# Side-chain replacements in a minibinder against a Pseudovibrio acetyltransferase

The target is a GNAT family acetyltransferase from Pseudovibrio.

Target sequence: MDIVEFAPEHMEHLLDIWLKASVQAHDFIPSSFWEGMLPAMQDTYLPAARTWVALDNGQPQGFVSLVEDNLAALFVSPDQQGKGIGRLLMSRAKAQSKRLQLTVYKENVSAYGFYLAQGFSVLNEQSDPHTGHPELLMEWVGD

Starting binder sequence: SRFERILEEIRAVDPDDEERLGQLKDELYEAAKEATEEEFRRFFRALRELVYAGDPAAWEFLFRVVFPH

Backbone model:
């Protein structure tokens, strides 16, 4: 498993990973919603980010994207989850910055637990128990 | 429609108002439960036009939708 900088030849596979992971996580939303966003992902958001790709025998299996100190994206192909790829991608993100921040829904126990295990701490809970979903602002600080 | 109201709110929202942007994203997800494919295409076409025109709130809103945590 190699972690490399994003290159144009990776674009098709990264979009597929993003699409499949997003559809799986949001099964109450039609897949056409996510398909409609593919042009913006390709032309706007991935070019604006710093992205690293996890390759298995030259095939992308996941990626991590940073926008400044924000962990904007961490996606692993659904059929490759649970194999430690997320940890490898996180280790590369930590090498690029002295500090990383993200927000995660409190109800997303799996992601919250993953970030805790990666050494993130909760800075703030941004919850409105009457009208919105509680979110946790999390931060990791390097040595 | 709900999508039209969301678009109008995006045009008026402060791009630094993270709470309001998050609320609009949640409203989009609720509207999505009953939407047709045509309604989605129309909404995202309009939203992409705002992003391509350089609207910073539209950029921030679509960013939150594309990169959910």
């Amino acid at each position: 498993m190699d972690i490399v900088e994003f290159a144009p030849e990776h674009m098709e596979h990264l979009l597929d990973i993003w699409l499949k992971a997003s559809v799986q996580a949001h099964d109450f939303i039609p897949s056409s919603f996510w398909e409609g966003m593919l042009p913006a992902m390709q032309d706007t958001y991935l070019p604006a980010a710093r992205t690293w790709v996890a390759l298995d025998n030259g095939q992308p299996q996941g990626f991590v994207s940073l926008v400044e100190d924000n962990l904007a994206a961490l996606f692993v192909s659904p059929d490759q989850q649970g194999k430690g790829i997320g940890r490898l991608l996180m280790s590369r993100a930590k090498a690029q910055s002295k500090r990383l921040q993200l927000t995660v829904y409190k109800e997303n126990v799996s992601a919250y637990g993953f970030y805790l295990a990666q050494g993130f701490s909760v800075l703030n809970e941004q919850s409105d128990p009457h009208t919105g979903h509680p979110e946790l602002l999390m931060e990791w600080v390097g040595d | 429609s709900r999508f039209e109201r969301i678009l109008e709110e995006i045009r008026a929202v402060d791009p630094d108002d993270e709470e309001r942007l998050g609320q609009l994203k949640d409203e989009l997800y609720e509207a999505a439960k009953e939407a047709t494919e045509e309604e989605f295409r129309r909404f995202f076409r309009a939203l992409r036009e705002l992003v391509y025109a350089g609207d910073p709130a539209a950029w921030e809103f679509l960013f939150r939708v594309v990169f959910p945590h």

All structures and binding outcomes here are computed predictions, and none has been checked by experiment.

1. In the starting binder, our first parent sequence, F67 rests against the target's M41, Y45, A72, A73 and F75. If F67V were the only difference, would predicted binding remain the same? Yes, roughly. The mutant cannot be placed on the target with confidence, so contacts do not explain why losing the ring costs so little. Only improvements are carried forward, and F67 stays.

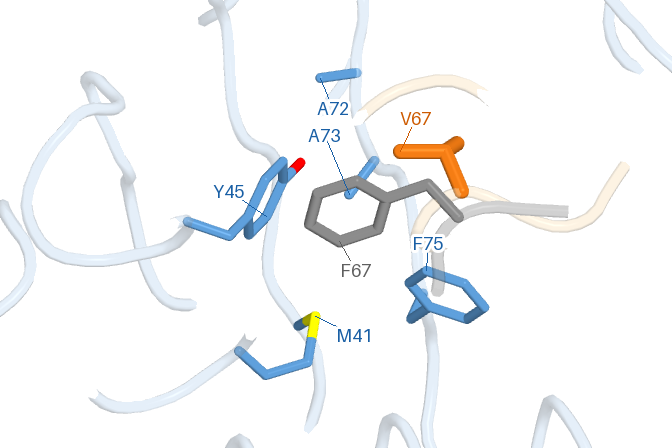
F67V near target M41, Y45, A72, A73 and F75, with the old side chain gray, the new one orange and the target's residues blue. Each close-up shows one of several predicted models, with close polar atoms joined by dashes; the text follows the consensus of the predictions, so the two can differ.

2. Binder E37 lies against target S32, while binder V51 grazes target T44 and Y45. Would E37W+V51T make the modelled binding worse or better? Worse. The mutant's position is uncertain. A bulky indole may suit the small, polar serine poorly, but the added hydroxyl at position 51 could also be responsible.

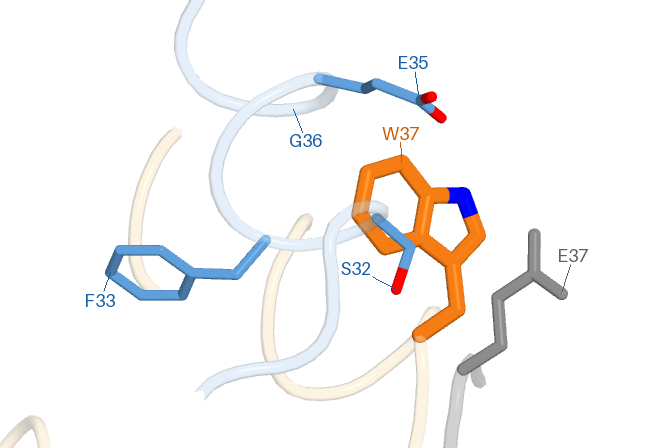
E37W beside target S32, F33, E35 and G36.

3. The binder's last residue, H69, hydrogen-bonds to the backbone of target L71 and A72 and touches T103 and V104. Is H69L expected to help or hurt the interaction? It hurts, and no reliable arrangement of the complex emerges. Leucine's side chain cannot form hydrogen bonds, so it plausibly leaves the target's backbone groups without a partner.

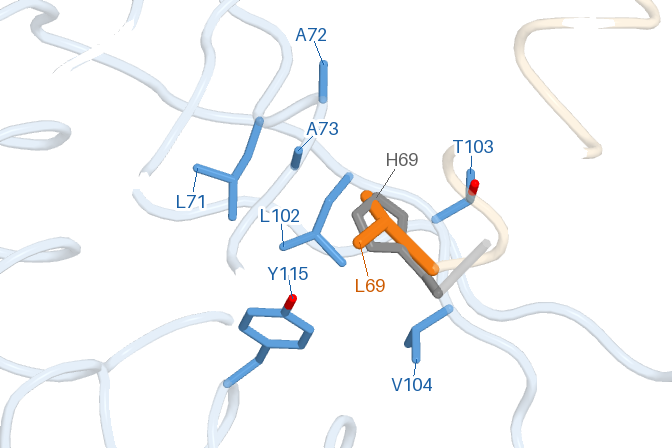
H69L among target L71, A72, T103, V104 and Y115.

4. Binder A32 sits against target I29, and V51 is at the fringe of target T44 and Y45. Which is predicted to bind more strongly, A32N+V51F or the parent sequence? The parent sequence. The mutant has no dependable placement. Asparagine is polar and a poorer helix former than alanine, while phenylalanine adds bulk, and either could be the problem.

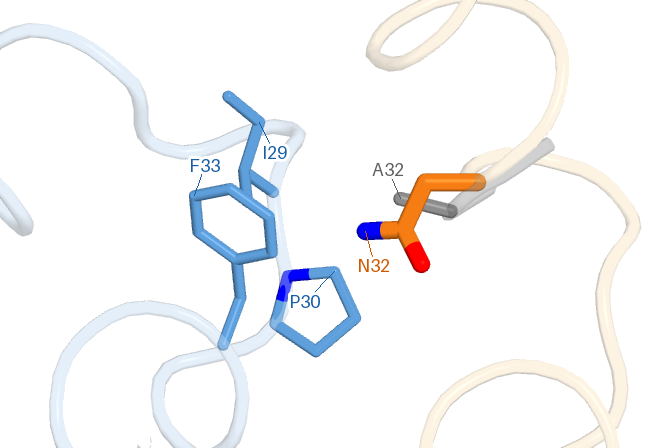
A32N next to target I29, P30 and F33.

5. Binder E37 touches target S32, and P68, in the binder's tail, touches target H26. With E37D+P68S, would computed binding stay the same? No, it would increase, and this mutant becomes the parent sequence. D37 hydrogen-bonds to target S32, whereas S68 only brushes the surface. Elsewhere, binder Y52 gains a hydrogen bond to target D43, and binder Y29 trades target F28 for Y105. The shorter acid may meet the serine better, or the tail may settle more easily without proline.

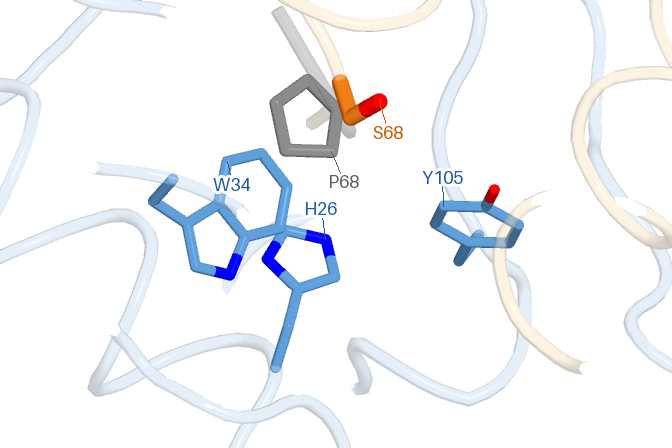
P68S near target H26, W34 and Y105.

6. In the binder's fourth helix, W59 lies on target Y45 and hydrogen-bonds to it through the backbone. Binder V66 touches target M37, M41 and Y45, with a backbone hydrogen bond to W18. Would W59Y+V66I leave predicted binding worse or better? Much better, and both replacements are carried forward. Y59 keeps the old contacts and adds target T44, while I66 now also presses against target W18. Isoleucine's extra carbon may fill this hydrophobic hollow more completely, though the gain belongs to the pair.

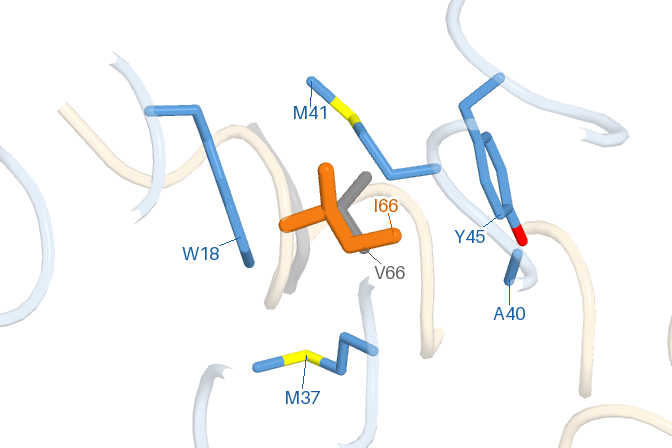
V66I among target W18, M37, M41 and Y45.

7. Binder K25 forms a hydrogen bond with target Y105 and a salt bridge with E135, and binder L62 contacts target M37 and Y45. Does K25R+L62I help or hurt in the model? It hurts badly. R25 preserves both polar interactions and also leans on Y105, but I62 loses target M37. That makes position 62 the likelier cause, perhaps because isoleucine branches close to the backbone and lacks leucine's reach.

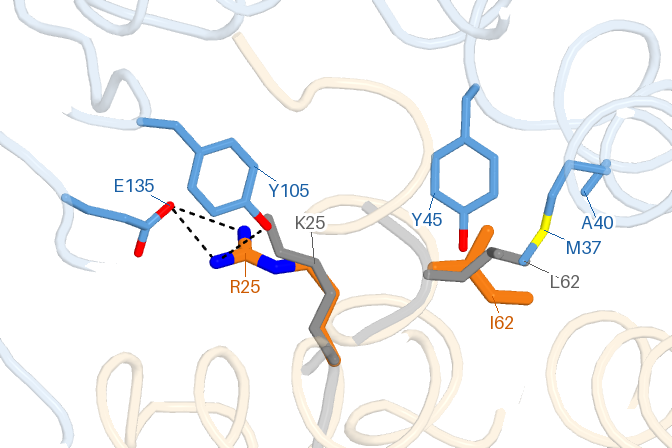
K25R+L62I with target M37, A40, Y45, Y105 and E135.

8. In the binder's second helix, Q23 skims target D128 and L28 rests on target F33. Which ranks higher for predicted binding, Q23R+L28K or the parent sequence? The parent sequence, by a wide margin. The mutant's binding mode is unresolved. Putting a charge where leucine covers an aromatic ring is probably costly, although the arginine's share is unknown.

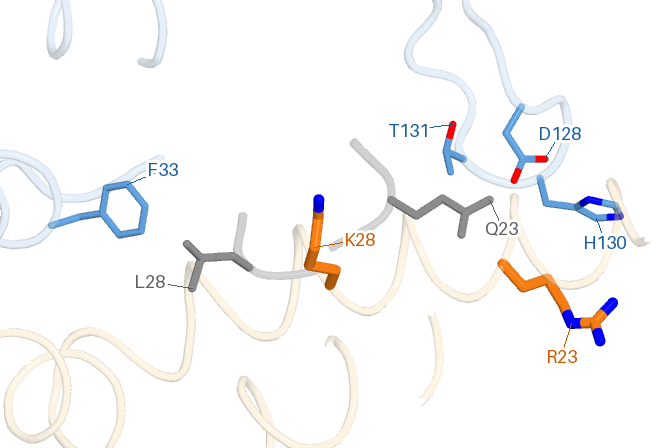
Q23R+L28K, laid onto the parent's pose, near target F33, D128, H130 and T131.

9. Binder L24, also in the second helix, makes no lasting contact with the target. If L24I were the only difference from the parent sequence, would the expected binding be unchanged? No, it would increase, and I24 is kept. Isoleucine makes no lasting contact either, so the interface offers no explanation. An effect on the packing of the binder's own helices is one possibility.

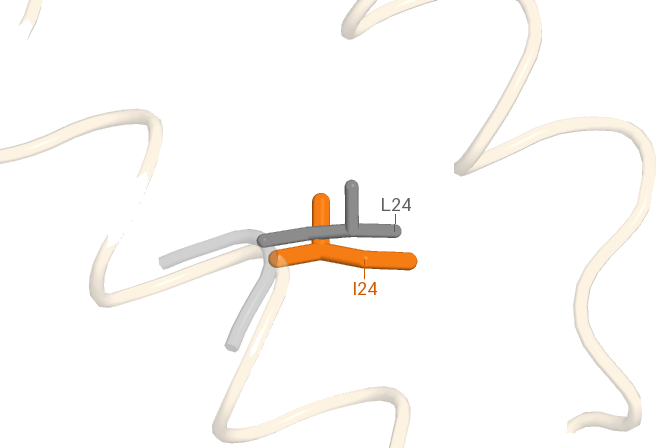
L24I, with no target residue close enough to be drawn.

10. Binder F63 lies against target Y45 and V67, and I66 against target W18, M37, M41 and Y45. Would F63W+I66V make this a worse or a better binder, as modelled? Far worse. Yet W63 adds target A72 and a backbone hydrogen bond to Y45, and V66 keeps the same partners, so the contacts do not account for the drop. Valine may fill its hollow less snugly, or tryptophan may crowd the site.

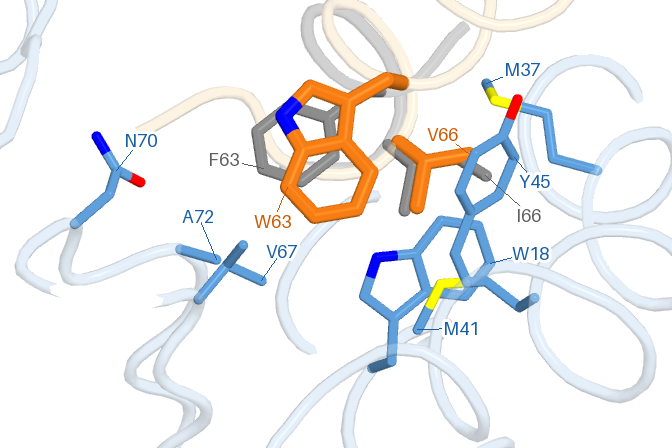
F63W+I66V with target W18, M37, M41, Y45, V67 and A72.

11. Binder R48 stretches along target P39 and A40, while binder R64 has no consistent target partner. Should R48K+R64M help or hurt the predicted interaction? It hurts considerably, and the mutant cannot be positioned reliably. Lysine keeps the charge but lacks arginine's broad, flat end, which may matter against the target's helix. Removing the charge at position 64 could instead affect the binder itself.

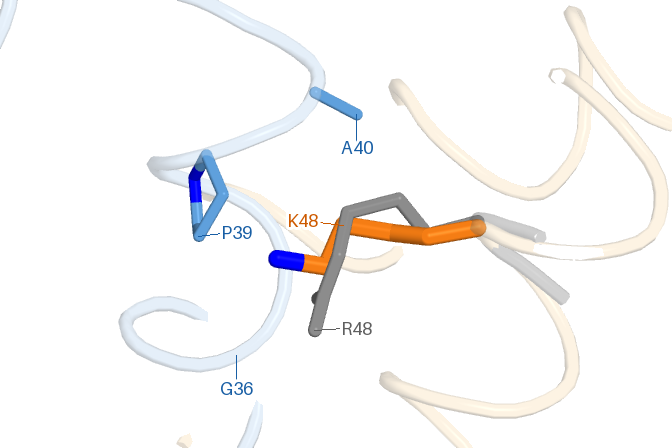
R48K, laid onto the parent's pose, beside target G36, P39 and A40.

12. Binder L62 and I66 both touch target M37 and Y45, with I66 extending to W18 and M41. Between L62A+I66V and the parent sequence, which has the stronger computed binding? The parent sequence, by far. V66 retains its partners, but A62 loses target M37, and binder D37 loses its hydrogen bond to target S32. Shrinking neighboring side chains probably leaves the hydrophobic core underfilled. Both I62 and A62 give up M37, though neither is tested alone.

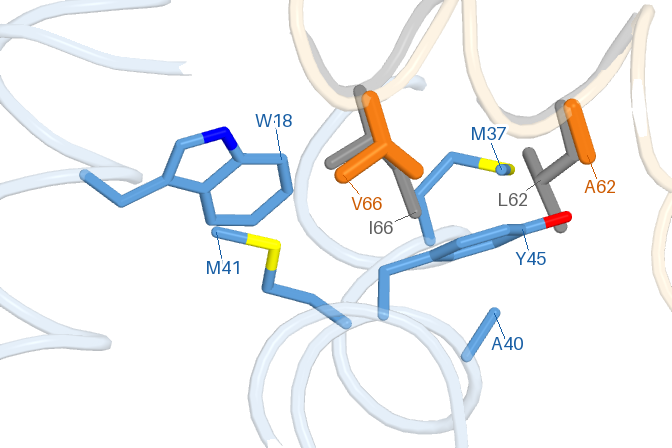
L62A+I66V among target W18, M37, A40, M41 and Y45.

13. Binder E18 just reaches target Q126, and binder F40 covers target P30, S32 and F33. Would predicted binding hold steady with E18Q+F40Y? No, it would decrease. Y40 touches the same residues, Q18 has no persistent contact, and binder V65 loses target F33. The added hydroxyl may be awkward to accommodate, or the lost charge may matter; these small shifts do not settle which.

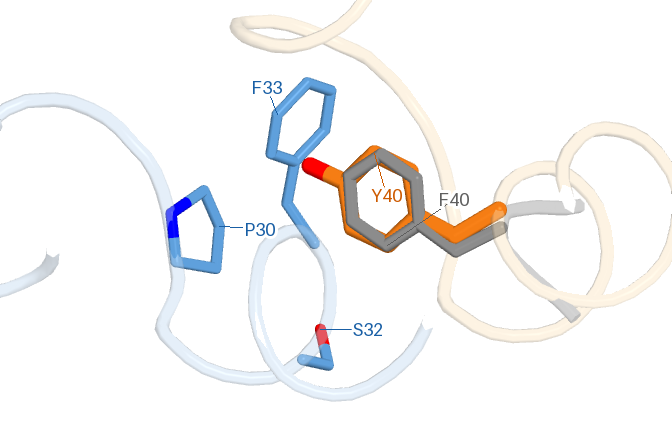
F40Y against target P30, S32 and F33.

14. Binder F40 meets target P30, S32 and F33, while binder F67 meets target M41, Y45, A72 and A73. Is F40R+F67I predicted to bind worse or better? Much worse. The binder shifts: R40 turns to target F28 and P30, hydrogen-bonding to the F28 backbone, and I67 keeps only A72. Binder L28 and Y29 both lose target F33. Since F67V is about neutral in the starting binder, the long, charged arginine may be the main disturbance, although the background now differs.

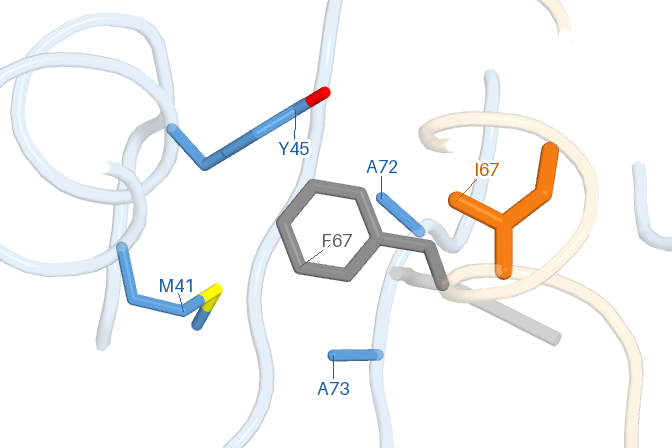
F67I near target M41, Y45, A72 and A73.

15. Binder F40 lies on target P30, S32 and F33. Binder H69 now sits by target T103 and V104, hydrogen-bonding to Y115 and the L71 and A72 backbone, and through its own backbone to Y105 and N108. Would F40N+H69Q help or hurt modelled binding? It helps, and the mutant becomes the parent sequence. N40 hydrogen-bonds to target S32 while still touching F33. Q69 keeps the bonds to target Y105 and Y115, gives up the others and gains one to the T103 backbone. Amides can both donate and accept hydrogen bonds, which may suit these partly polar sites, but neither replacement can be credited alone.

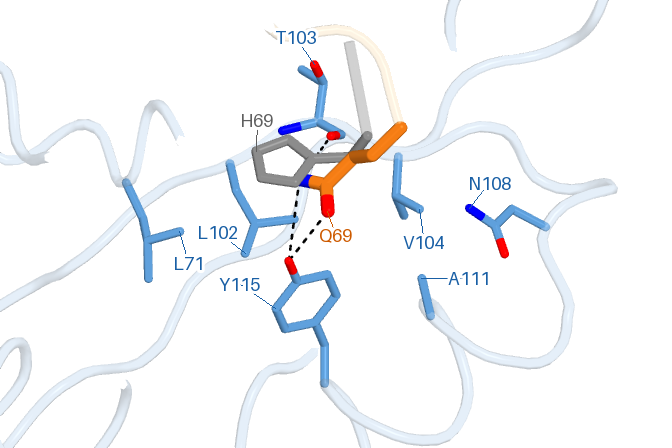
H69Q among target L71, T103, V104, N108 and Y115.

16. Binder F63 contacts target Y45, V67 and A72, and binder F67 contacts target Y45, A72 and A73. Which is expected to bind more tightly, F63L+F67E or the parent sequence? The parent sequence, and the gap is large. L63 reaches only Y45, E67 loses A73, and binder Y59 loses its hold on target Y45. A smaller side chain together with a carboxylate probably serves this nonpolar surface poorly.

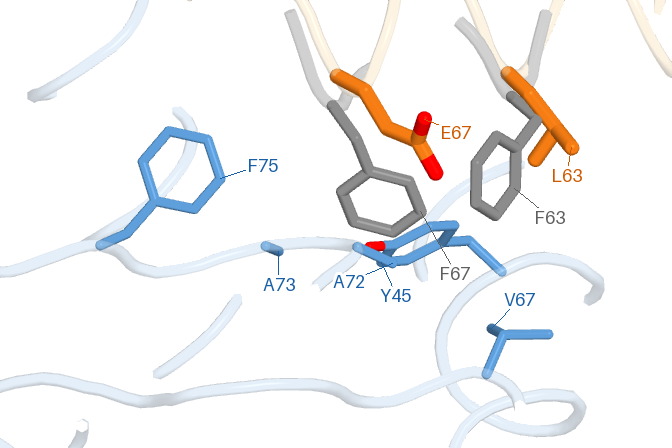
F63L+F67E with target Y45, V67, A72, A73 and F75.

17. Binder A32 touches target F33, while binder Q69 lies against target V104 and hydrogen-bonds to T103, Y105 and Y115. If A32Y+Q69T were the only changes, would binding be predicted to stay level? No, it would fall sharply. T69 exchanges all those contacts for target F75 and a backbone hydrogen bond to N108. Y32 adds target P30, but binder D37 loses its bond to target S32. Threonine is probably too short, and tyrosine may also crowd its neighbors.

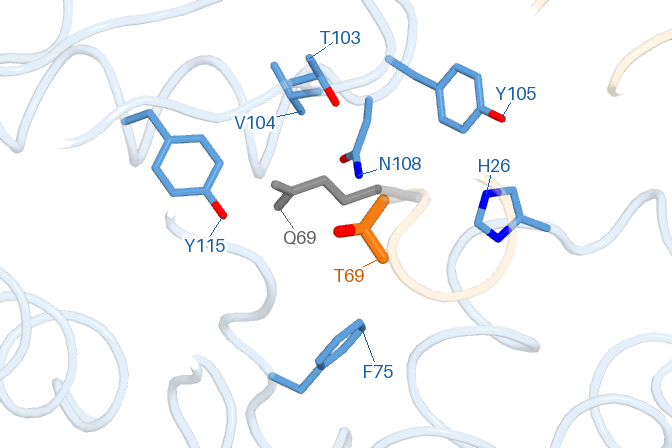
Q69T near target F75, T103, V104, Y105, N108 and Y115.

18. Binder L62 rests on target M37 and Y45, which I66 also touches along with W18 and M41. Would L62F+I66L make computed binding worse or better? Far worse, with no trustworthy placement of the mutant. Both replacements are hydrophobic, so shape is the likely issue: a ring at 62 or different branching at 66 may not fit.

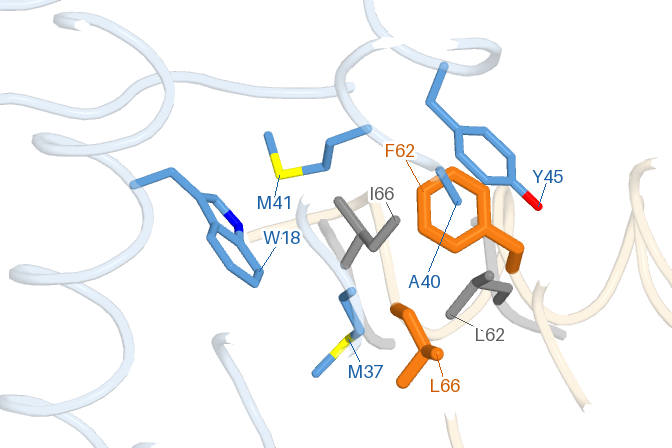
L62F+I66L, laid onto the parent's pose, among target W18, M37, A40, M41 and Y45.

19. Binder A58 grazes target Y45, and binder Q69 engages target T103, V104, Y105 and Y115. Is A58V+Q69N predicted to help or hurt? It hurts severely. V58 still only grazes Y45, while N69 retains just the backbone-to-backbone bond with target Y105. Binder N40 also loses target F33 and its bond to S32. Asparagine is one carbon shorter than glutamine and probably cannot span the site, though valine may contribute to the loss.

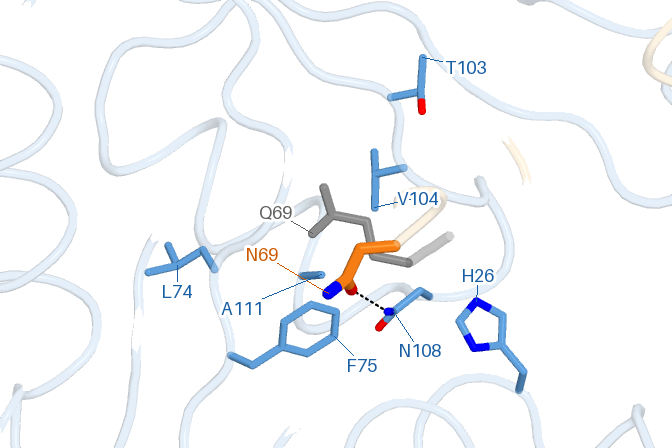
Q69N near target F75, T103, V104 and N108.

The best design overall is mutant 15, which carries L24I+E37D+F40N+W59Y+V66I+P68S+H69Q. Its modelled interface is confident, and its predicted binding is far better than the starting binder's.

Final binder sequence: SRFERILEEIRAVDPDDEERLGQIKDELYEAAKEATDEENRRFFRALRELVYAGDPAAYEFLFRVIFSQ

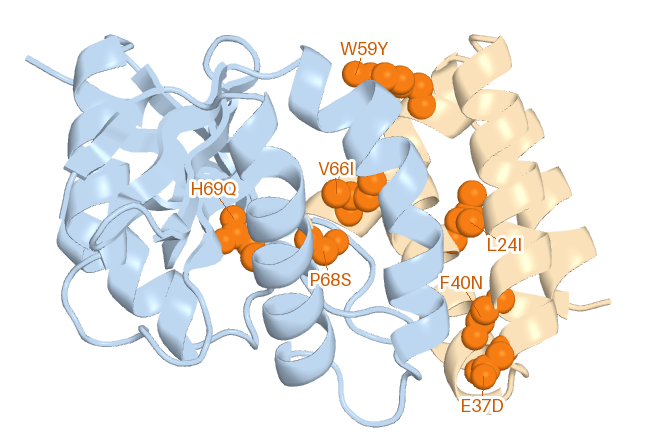
The whole final complex, with the target pale blue, the binder pale orange and the side chains that differ from the start as orange spheres.

The predictions favor a closely fitted hydrophobic face on the binder's fourth helix, covering target W18, M37, M41, Y45, V67 and A72. The preferred set is tyrosine at 59, leucine at 62, phenylalanine at 63 and isoleucine at 66. Phenylalanine also remains at 67, although valine is tolerated there early on. Target F33 is best surrounded by binder L28, Y29, A32, F44 and V65.

Around that core, the models favor polar side chains of suitable length: D37 and N40 for target S32, K25 for target Y105 and E135, R48 for the target's G36 backbone, and Q69 for target T103 and Y115. Isoleucine at 24 is favored without steadily touching the target.

The predictions discourage charges at binder positions 28, 40 and 67, larger residues at 32, reshaping 62 or 66, and a short or nonpolar side chain at 69. Most of this evidence comes from paired replacements, so it is firmer for the combinations than for any single position.